Mutating a two-helix minibinder against a bacterial DUF2384 protein

The target is a bacterial DUF2384 domain-containing protein, possibly just one domain of it.

Target sequence: MSAAVQRTLADLRDKGRLHSEDIADILSVAPAMVARWMRGEVAPDLGTRTAIGQLHYIVERLAATRTPQEVASWLHDAHPDFKGSGAMDLIRRGRITDVLAAVERLSPERSA

Starting minibinder: SSSETVREIRAVIPLFRYLLRWFDEILAEDDGSTEGDKIEVLSFLPPLFLSLLREVEERRRRRQ

Modelled complex:
């Protein structure tokens, strides 16, 4: 299995406080399977790897200006922008574009 | 509104670029990767990108 997947899972844990149980819930897999991915014992399938990459992108964007605790809070806590849902709930339900739009709104303009 | 739609589109494009680079790393690091693995990725990501854009458009219509 590629080291890139293992590094990505470690980043989710370290930068977003997303442990095996959290990742498993979002991806609808057993927590033990996530732990096996983290140890390099088995590779996730293409669709699952894609979902991991999507989640990693979101965590990386948030972590640019946030501590791991703040990233975890942003992902878990209810937001008025999501009508009381949390970002993790939206991702689990396939609403990743709502979460992406919210993350993009947090970015300052690059050109002036 | 159209500003929300633009923001949603602006967010999808960088994600797609990110995923392309990330998969390139995976395939480069996997000594056992094959033409089949590369074809699978190239077949999967464009339809995914289009489905994300369709989701944006569907939400735009519902906001009408």
């Amino acid at each position: 299995m590629s080291a890139a997947v293992q590094r990505t899972l470690a980043d989710l844990r370290d930068k977003g406080r997303l442990h095996s149980e959290d990742i498993a819930d979002i991806l609808s897999v057993a927590p033990a399977m996530v732990a096996r991915w983290m140890r390099g014992e088995v590779a996730p399938d293409l669709g699952t790897r894609t979902a991991i990459g999507q989640l990693h992108y979101i965590v990386e964007r948030l972590a640019a200006t946030r501590t791991p605790q703040e990233v975890a809070s942003w992902l878990h806590d209810a937001h008025p922008d999501f009508k009381g849902s949390g970002a993790m709930d939206l991702i689990r339900r396939g609403r990743i574009t709502d979460v992406l739009a919210a993350v993009e709104r947090l970015s300052p303009e690059r050109s002036a | 509104s159209s500003s929300e739609t633009v923001r949603e589109i602006r967010a999808v494009i960088p994600l797609f670029r990110y995923l392309l680079r990330w998969f390139d790393e995976i395939l480069a690091e996997d000594d056992g990767s094959t033409e089949g693995d590369k074809i699978e990725v190239l077949s999967f990501l464009p339809p995914l990108f289009l489905s994300l854009l369709r989701e944006v458009e569907e939400r735009r219509r519902r906001r009408q």

All structures and effects described here are predictions from a structural model, and none has been checked by experiment.

The first mutant, S51->K, ranked about the same as the starting design. Neither serine nor lysine at this position on the binder's second helix kept a steady contact with the target, so the added charge had no evident partner. The starting design remained the template.

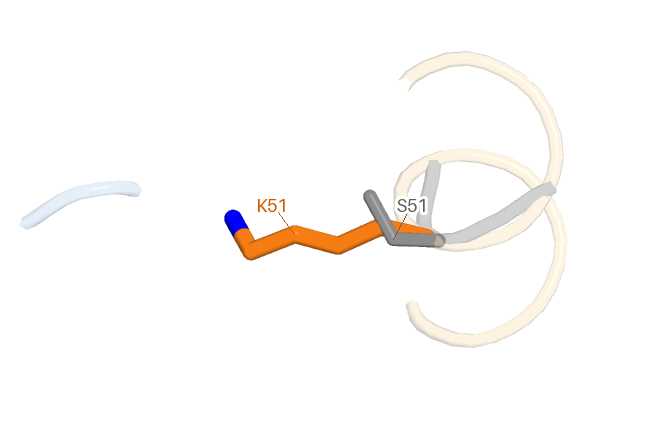
S51->K, with no target residue near enough to draw; in the close-ups, old side chains are gray, new ones orange and target residues blue. The close-ups each come from a single predicted structure, whose polar contacts are dashed; the text follows the consensus of the predictions, so the two can differ.

R59->L was computed to be unfavorable and was dropped. Near the end of the second helix, R59 had formed a salt bridge with target D98, although it also lay close to the like charge of target R95. Leucine rested against target T97 and D98 but could not pair with the acid. Elsewhere, binder L48 gained contact with target T50, while binder I26 and L52 lost contact with target S2 and T97, respectively. The salt bridge was probably worth more than the relief from repulsion.

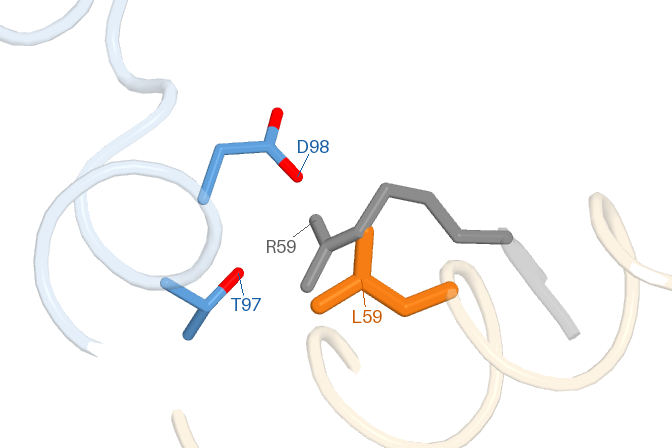
R59->L beside target T97 and D98.

R10->Y + I26->V + E55->L ranked far worse, and the model could not place this mutant on the target with confidence. In the template, R10 had no steady contact, I26 lay against target S2 and V5, and E55 hydrogen-bonded to target T97. Valine has a shorter reach than isoleucine, and leucine has no side-chain group for that hydrogen bond. Either change could have mattered, but their effects could not be separated.

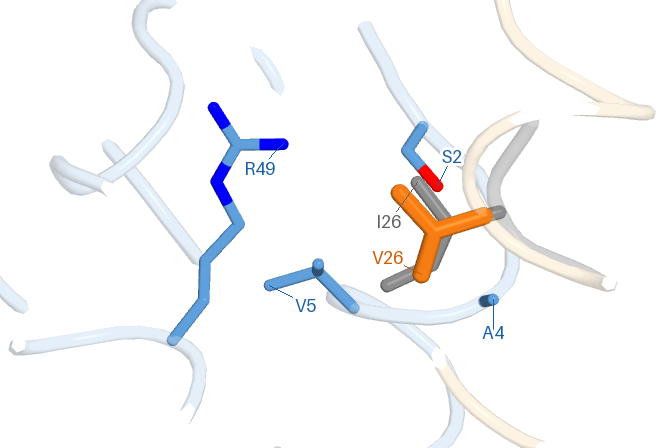
I26->V with target S2, A4, V5 and R49.

A11->K + L52->T + E55->Q was also computed to be strongly unfavorable, with no reliable bound arrangement. On the first helix, A11 had sat against target L100 and E104, while on the second, L52 and E55 both met target T97. The mutant put a long, charged side chain in place of a small one, made position 52 more polar and removed the charge at 55. No single cause could be assigned, and the template stayed.

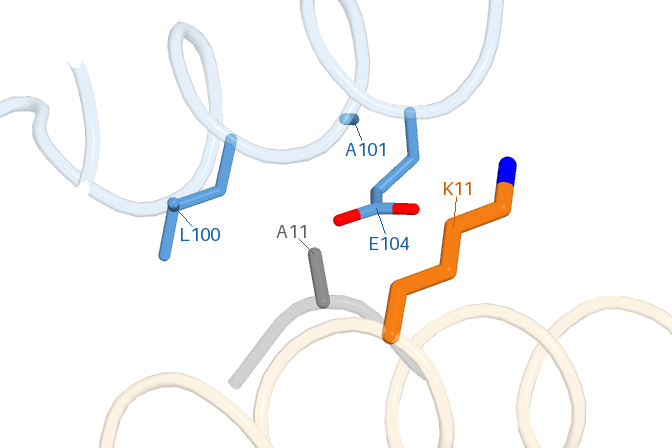
A11->K near target L100, A101 and E104.

F44->H ranked better and became the new template. The phenylalanine, on the second helix, had leaned on target L46 and T50. Histidine kept the contact with L46 and formed a hydrogen bond to T50. A ring with polar nitrogens plausibly suits a spot where a leucine sits beside a hydroxyl group, because it can serve both neighbors. The gain came even though binder I26 lost touch with target S2.

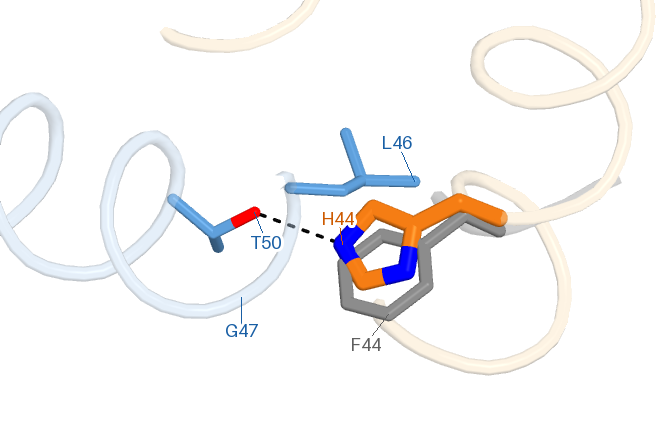
F44->H with target L46, G47 and T50.

With L52->N, the ranking became far worse and the binder's placement uncertain. L52 had only grazed target Q54, I96 and T97 in the template, so its direct contacts did not explain so large a drop. Leucine may help hold the two binder helices together, and asparagine is both more polar and less inclined to form a helix. That reading would also fit the earlier mutant carrying threonine here. Leucine was retained.

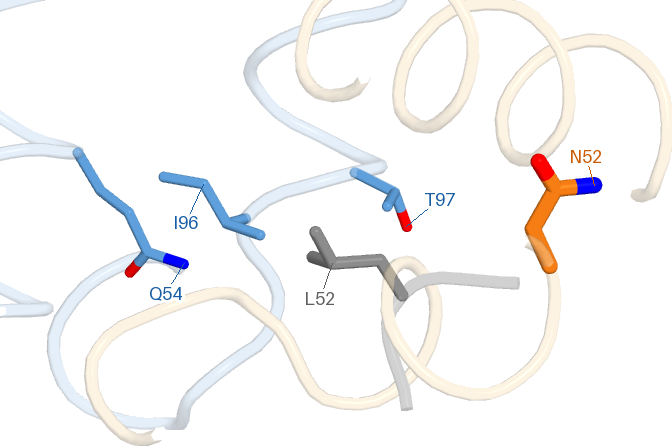
L52->N laid onto the template's pose, near target Q54, I96 and T97.

A11->Q was computed to be favorable and was carried forward. In this template the alanine touched only target L100, whereas glutamine reached both L100 and E104. Its longer, neutral side chain seems suited to lying between a hydrophobic residue and an acid.

The second helix also gained interactions. Binder E55 and R59 hydrogen-bonded to the backbone of target I96 and T97, respectively, and binder R62 formed a salt bridge with target D98. Binder R59 no longer crowded target R95, while binder E4 lost its salt bridge to target R105. Part of the benefit may therefore have come from a shift in how the whole binder sat.

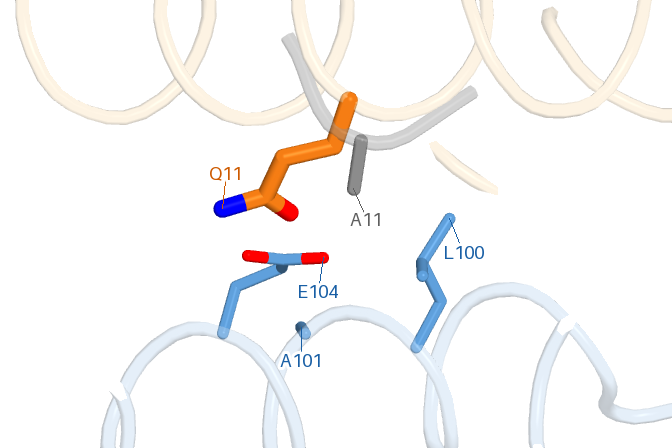
A11->Q with target L100, A101 and E104.

W22->F + A28->S ranked better, giving the next template. The tryptophan, on the first helix, had spread across target V5, T8, R49, I52 and G53 and hydrogen-bonded to T8. Phenylalanine kept only the packing against T8 and G53, and position 28 had no steady contact before or after. Binder I26 regained target S2, while binder R59 lost its backbone hydrogen bond to target T97. A smaller ring may have let the helix settle more comfortably, but the contacts offered no clear explanation and neither mutation was tried alone.

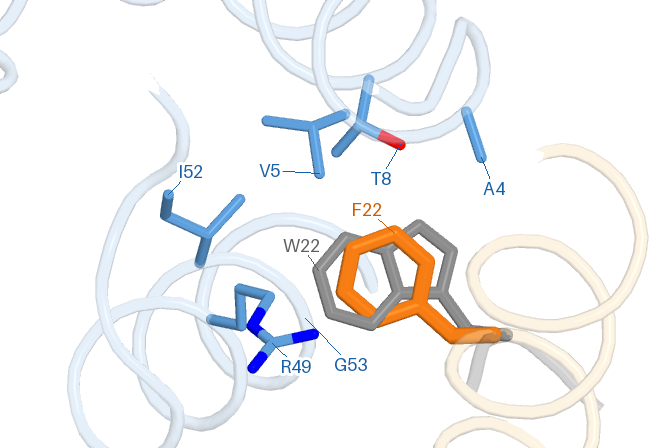
W22->F among target A4, V5, T8, R49, I52 and G53.

I26->K + E40->S proved strongly unfavorable in the model and was set aside. I26 had nestled against target S2, V5 and R49, but lysine touched only target A4. On the second helix, serine barely reached target L46, which E40 had lain against. Binder Y18 also lost contact with target G53, and binder E25 lost its salt bridge to target R7. Both mutations gave up packing, and lysine brought a positive charge into a region with target arginines, so either could have contributed.

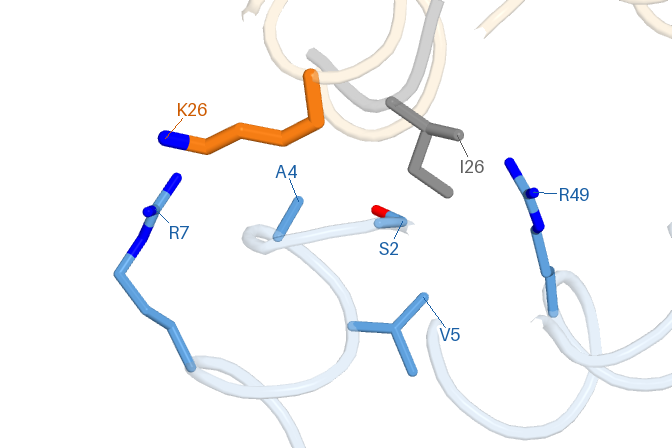
I26->K with target S2, A4, V5, R7 and R49.

L19->M + E25->N ranked far below the template and yielded no trustworthy model of the complex. L19 had fitted against target G53 and Q54, where the glycine's lack of a side chain lets a neighbor approach the helix closely. Methionine is also hydrophobic, but it is unbranched and more flexible. Asparagine at 25, meanwhile, could not replace the glutamate's salt bridge to target R7. The loss could have reflected shape, charge or both.

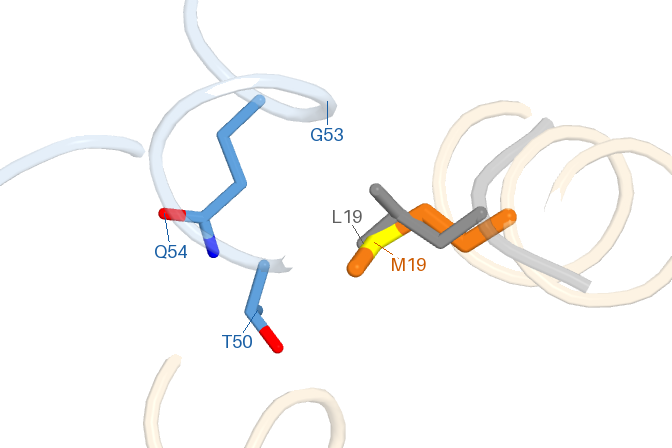
L19->M laid onto the template's pose, near target T50, G53 and Q54.

L19->R + E40->L likewise ranked far worse, with the docking left unresolved. Arginine put a long, charged side chain where leucine had met target G53 and Q54, and such a group is usually costly to bury. Position 40, which had touched target L46, became hydrophobic. That might seem a reasonable match for a leucine, but its own effect could not be read from this pair.

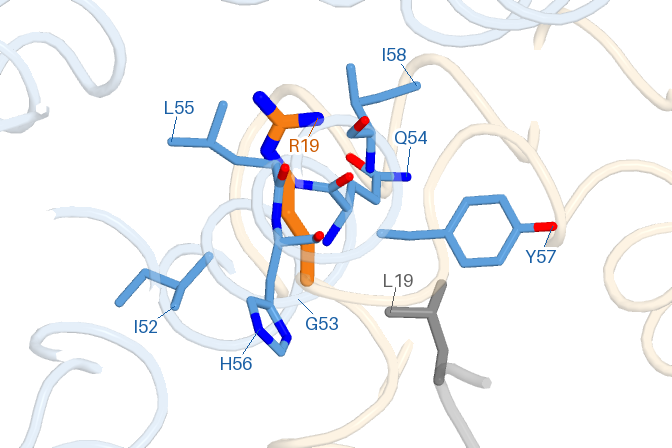
L19->R laid onto the template's pose, beside the target stretch from I52 to I58.

For I26->M + E55->F + R59->V, the computed effect was strongly unfavorable, and no dependable pose emerged. E55 had been lying against target R95 and T97, with hydrogen bonds to T97 and the backbone of I96 and T97. R59 had supplied a salt bridge to target D98. Phenylalanine and valine could make none of these polar interactions, and methionine altered the shape that had fitted target S2, V5 and R49. The result agreed with the earlier cost of removing R59, without isolating it.

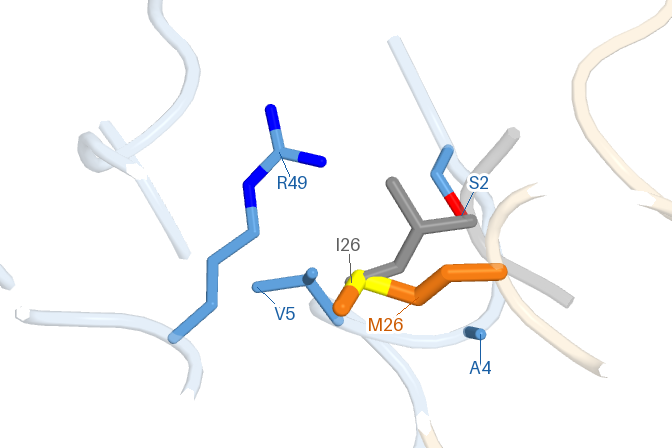
I26->M with target S2, A4, V5 and R49.

L19->E + E55->D ranked far worse too, and the model again found no convincing placement. Glutamate brought a negative charge to the close contact with target G53 and Q54. Aspartate kept the charge at 55 but shortened its reach toward target I96 and T97. Hydrophobic, positive and negative replacements for L19 had now all appeared in much poorer mutants. That suggested a need for leucine's particular shape, though each had come with another mutation.

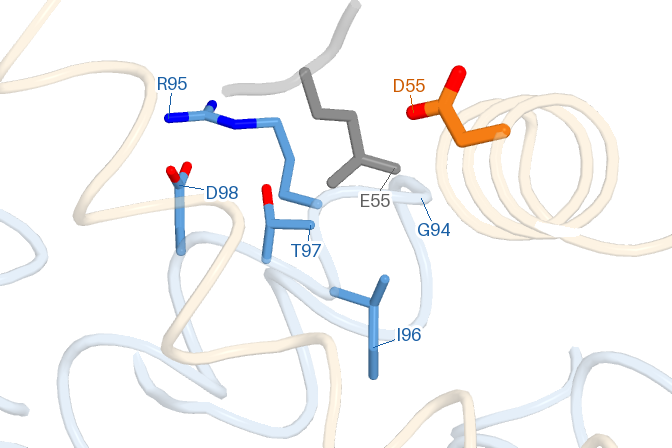
E55->D laid onto the template's pose, beside target G94, R95, I96, T97 and D98.

P14->A + S51->K + E55->D was computed to be favorable, and all three mutations entered the template. Alanine at 14 brushed target Y57 just as proline had, and lysine at 51 came only into faint contact with target G94. Aspartate at 55 still rested on target T97 but lost the glutamate's hydrogen bonds, while binder E29 added packing against target S2.

These contacts did not account well for the gain. Proline disrupts a helix's backbone hydrogen bonding, so alanine may have steadied the first helix, but it was never tried alone. The result did show that aspartate could be tolerated at 55, making L19->E the likelier problem in the previous mutant.

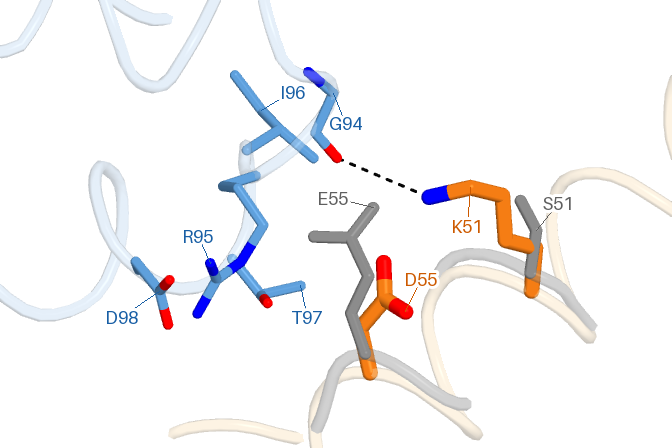
E55->D and S51->K near target G94, R95, I96, T97 and D98.

R10->G left the ranking essentially unchanged and was not kept. Neither residue held a steady contact with the target, although binder E29 lost its packing on target S2 and its hydrogen bond to the backbone of target A3. Tolerance even of glycine, which tends to loosen helices, suggested that the arginine side chain contributed little.

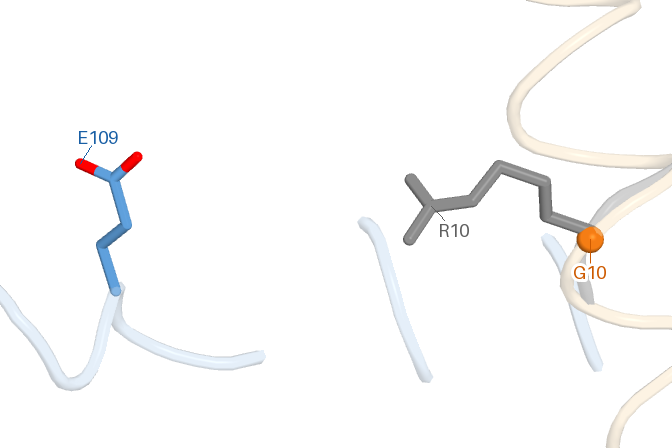
R10->G with target E109.

F23->L ranked far worse, so phenylalanine stayed. Its ring, on the first helix, had covered target L46, R49 and T50, whereas leucine scarcely reached T50. Binder H44 also lost its hydrogen bond to target T50, binder E29 its salt bridge to target R7, and binder I26 its contact with target S2. New packing of binder E25 on target A4 and binder L52 on target T97 did not compensate. Hydrophobicity alone was apparently insufficient, and the broad ring probably helped seat the neighboring residues as well.

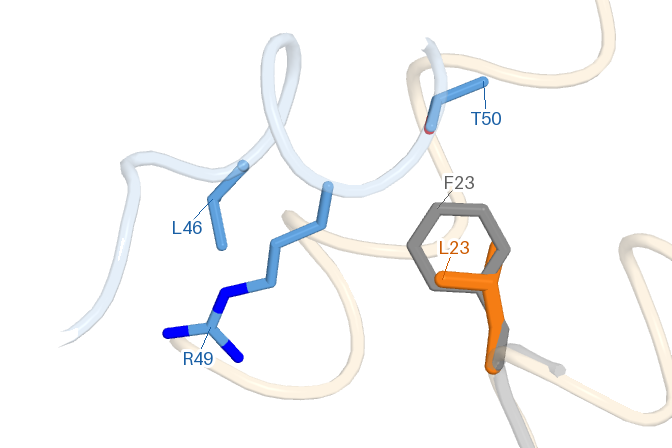
F23->L with target L46, R49 and T50.

E4->R + I9->V was computed to be roughly neutral, and the template was left as it was. Neither position, early in the first helix, had steady contact with the target before or after. Binder L48 lost its packing on target T50 and binder R59 its packing on target D98, with little apparent consequence.

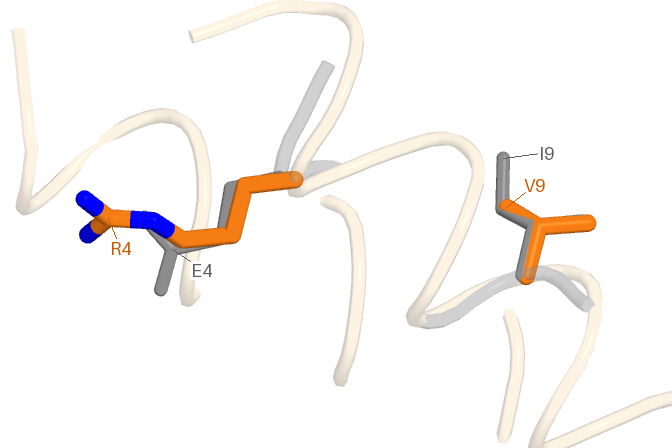
E4->R and I9->V, with no target residue near enough to draw.

The best design overall carried A11->Q + P14->A + W22->F + A28->S + F44->H + S51->K + E55->D. It ranked far better than the starting design, and its interface was predicted with confidence.

Final minibinder: SSSETVREIRQVIALFRYLLRFFDEILSEDDGSTEGDKIEVLSHLPPLFLKLLRDVEERRRRRQ

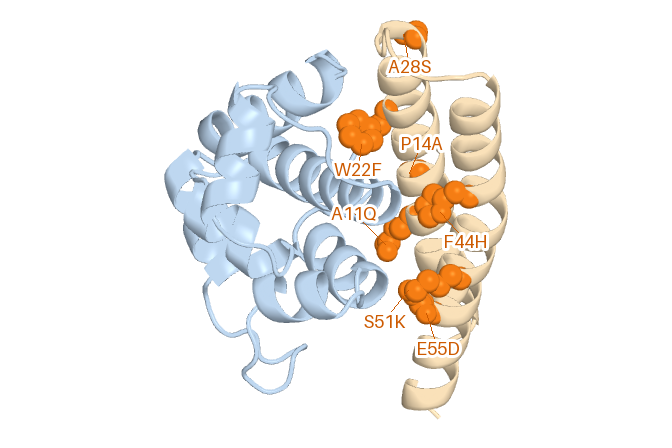
The final complex, with the target pale blue, the binder pale orange and the side chains that differ from the start as orange spheres.

For this target, the predictions favor a first helix with a closely fitted hydrophobic face. Binder L15 and Y18 cover the region around target Y57, with the tyrosine also hydrogen-bonding to target H56, though neither was varied. Binder L19 and F22 meet target G53, binder I26 meets target S2 and V5, and an aromatic ring at binder position 23 spans target L46, R49 and T50.

Around that face, the predictions favor polar partners: glutamine at binder position 11 beside target E104, and histidine at 44 to touch target L46 and hydrogen-bond to T50. In the final model, binder E25 and E29 pair with target R7, binder R59 and R62 pair with target D98, and an acid at binder position 55 rests on target T97. Binder positions 4, 9 and 10 appear more forgiving.

The clearest changes to avoid are shrinking binder F23 to leucine, turning L52 into asparagine and trading R59 for a hydrophobic residue. Replacing binder L19, I26 or E40, or removing the acid at 55, also looks risky, although that evidence comes only from combined mutations.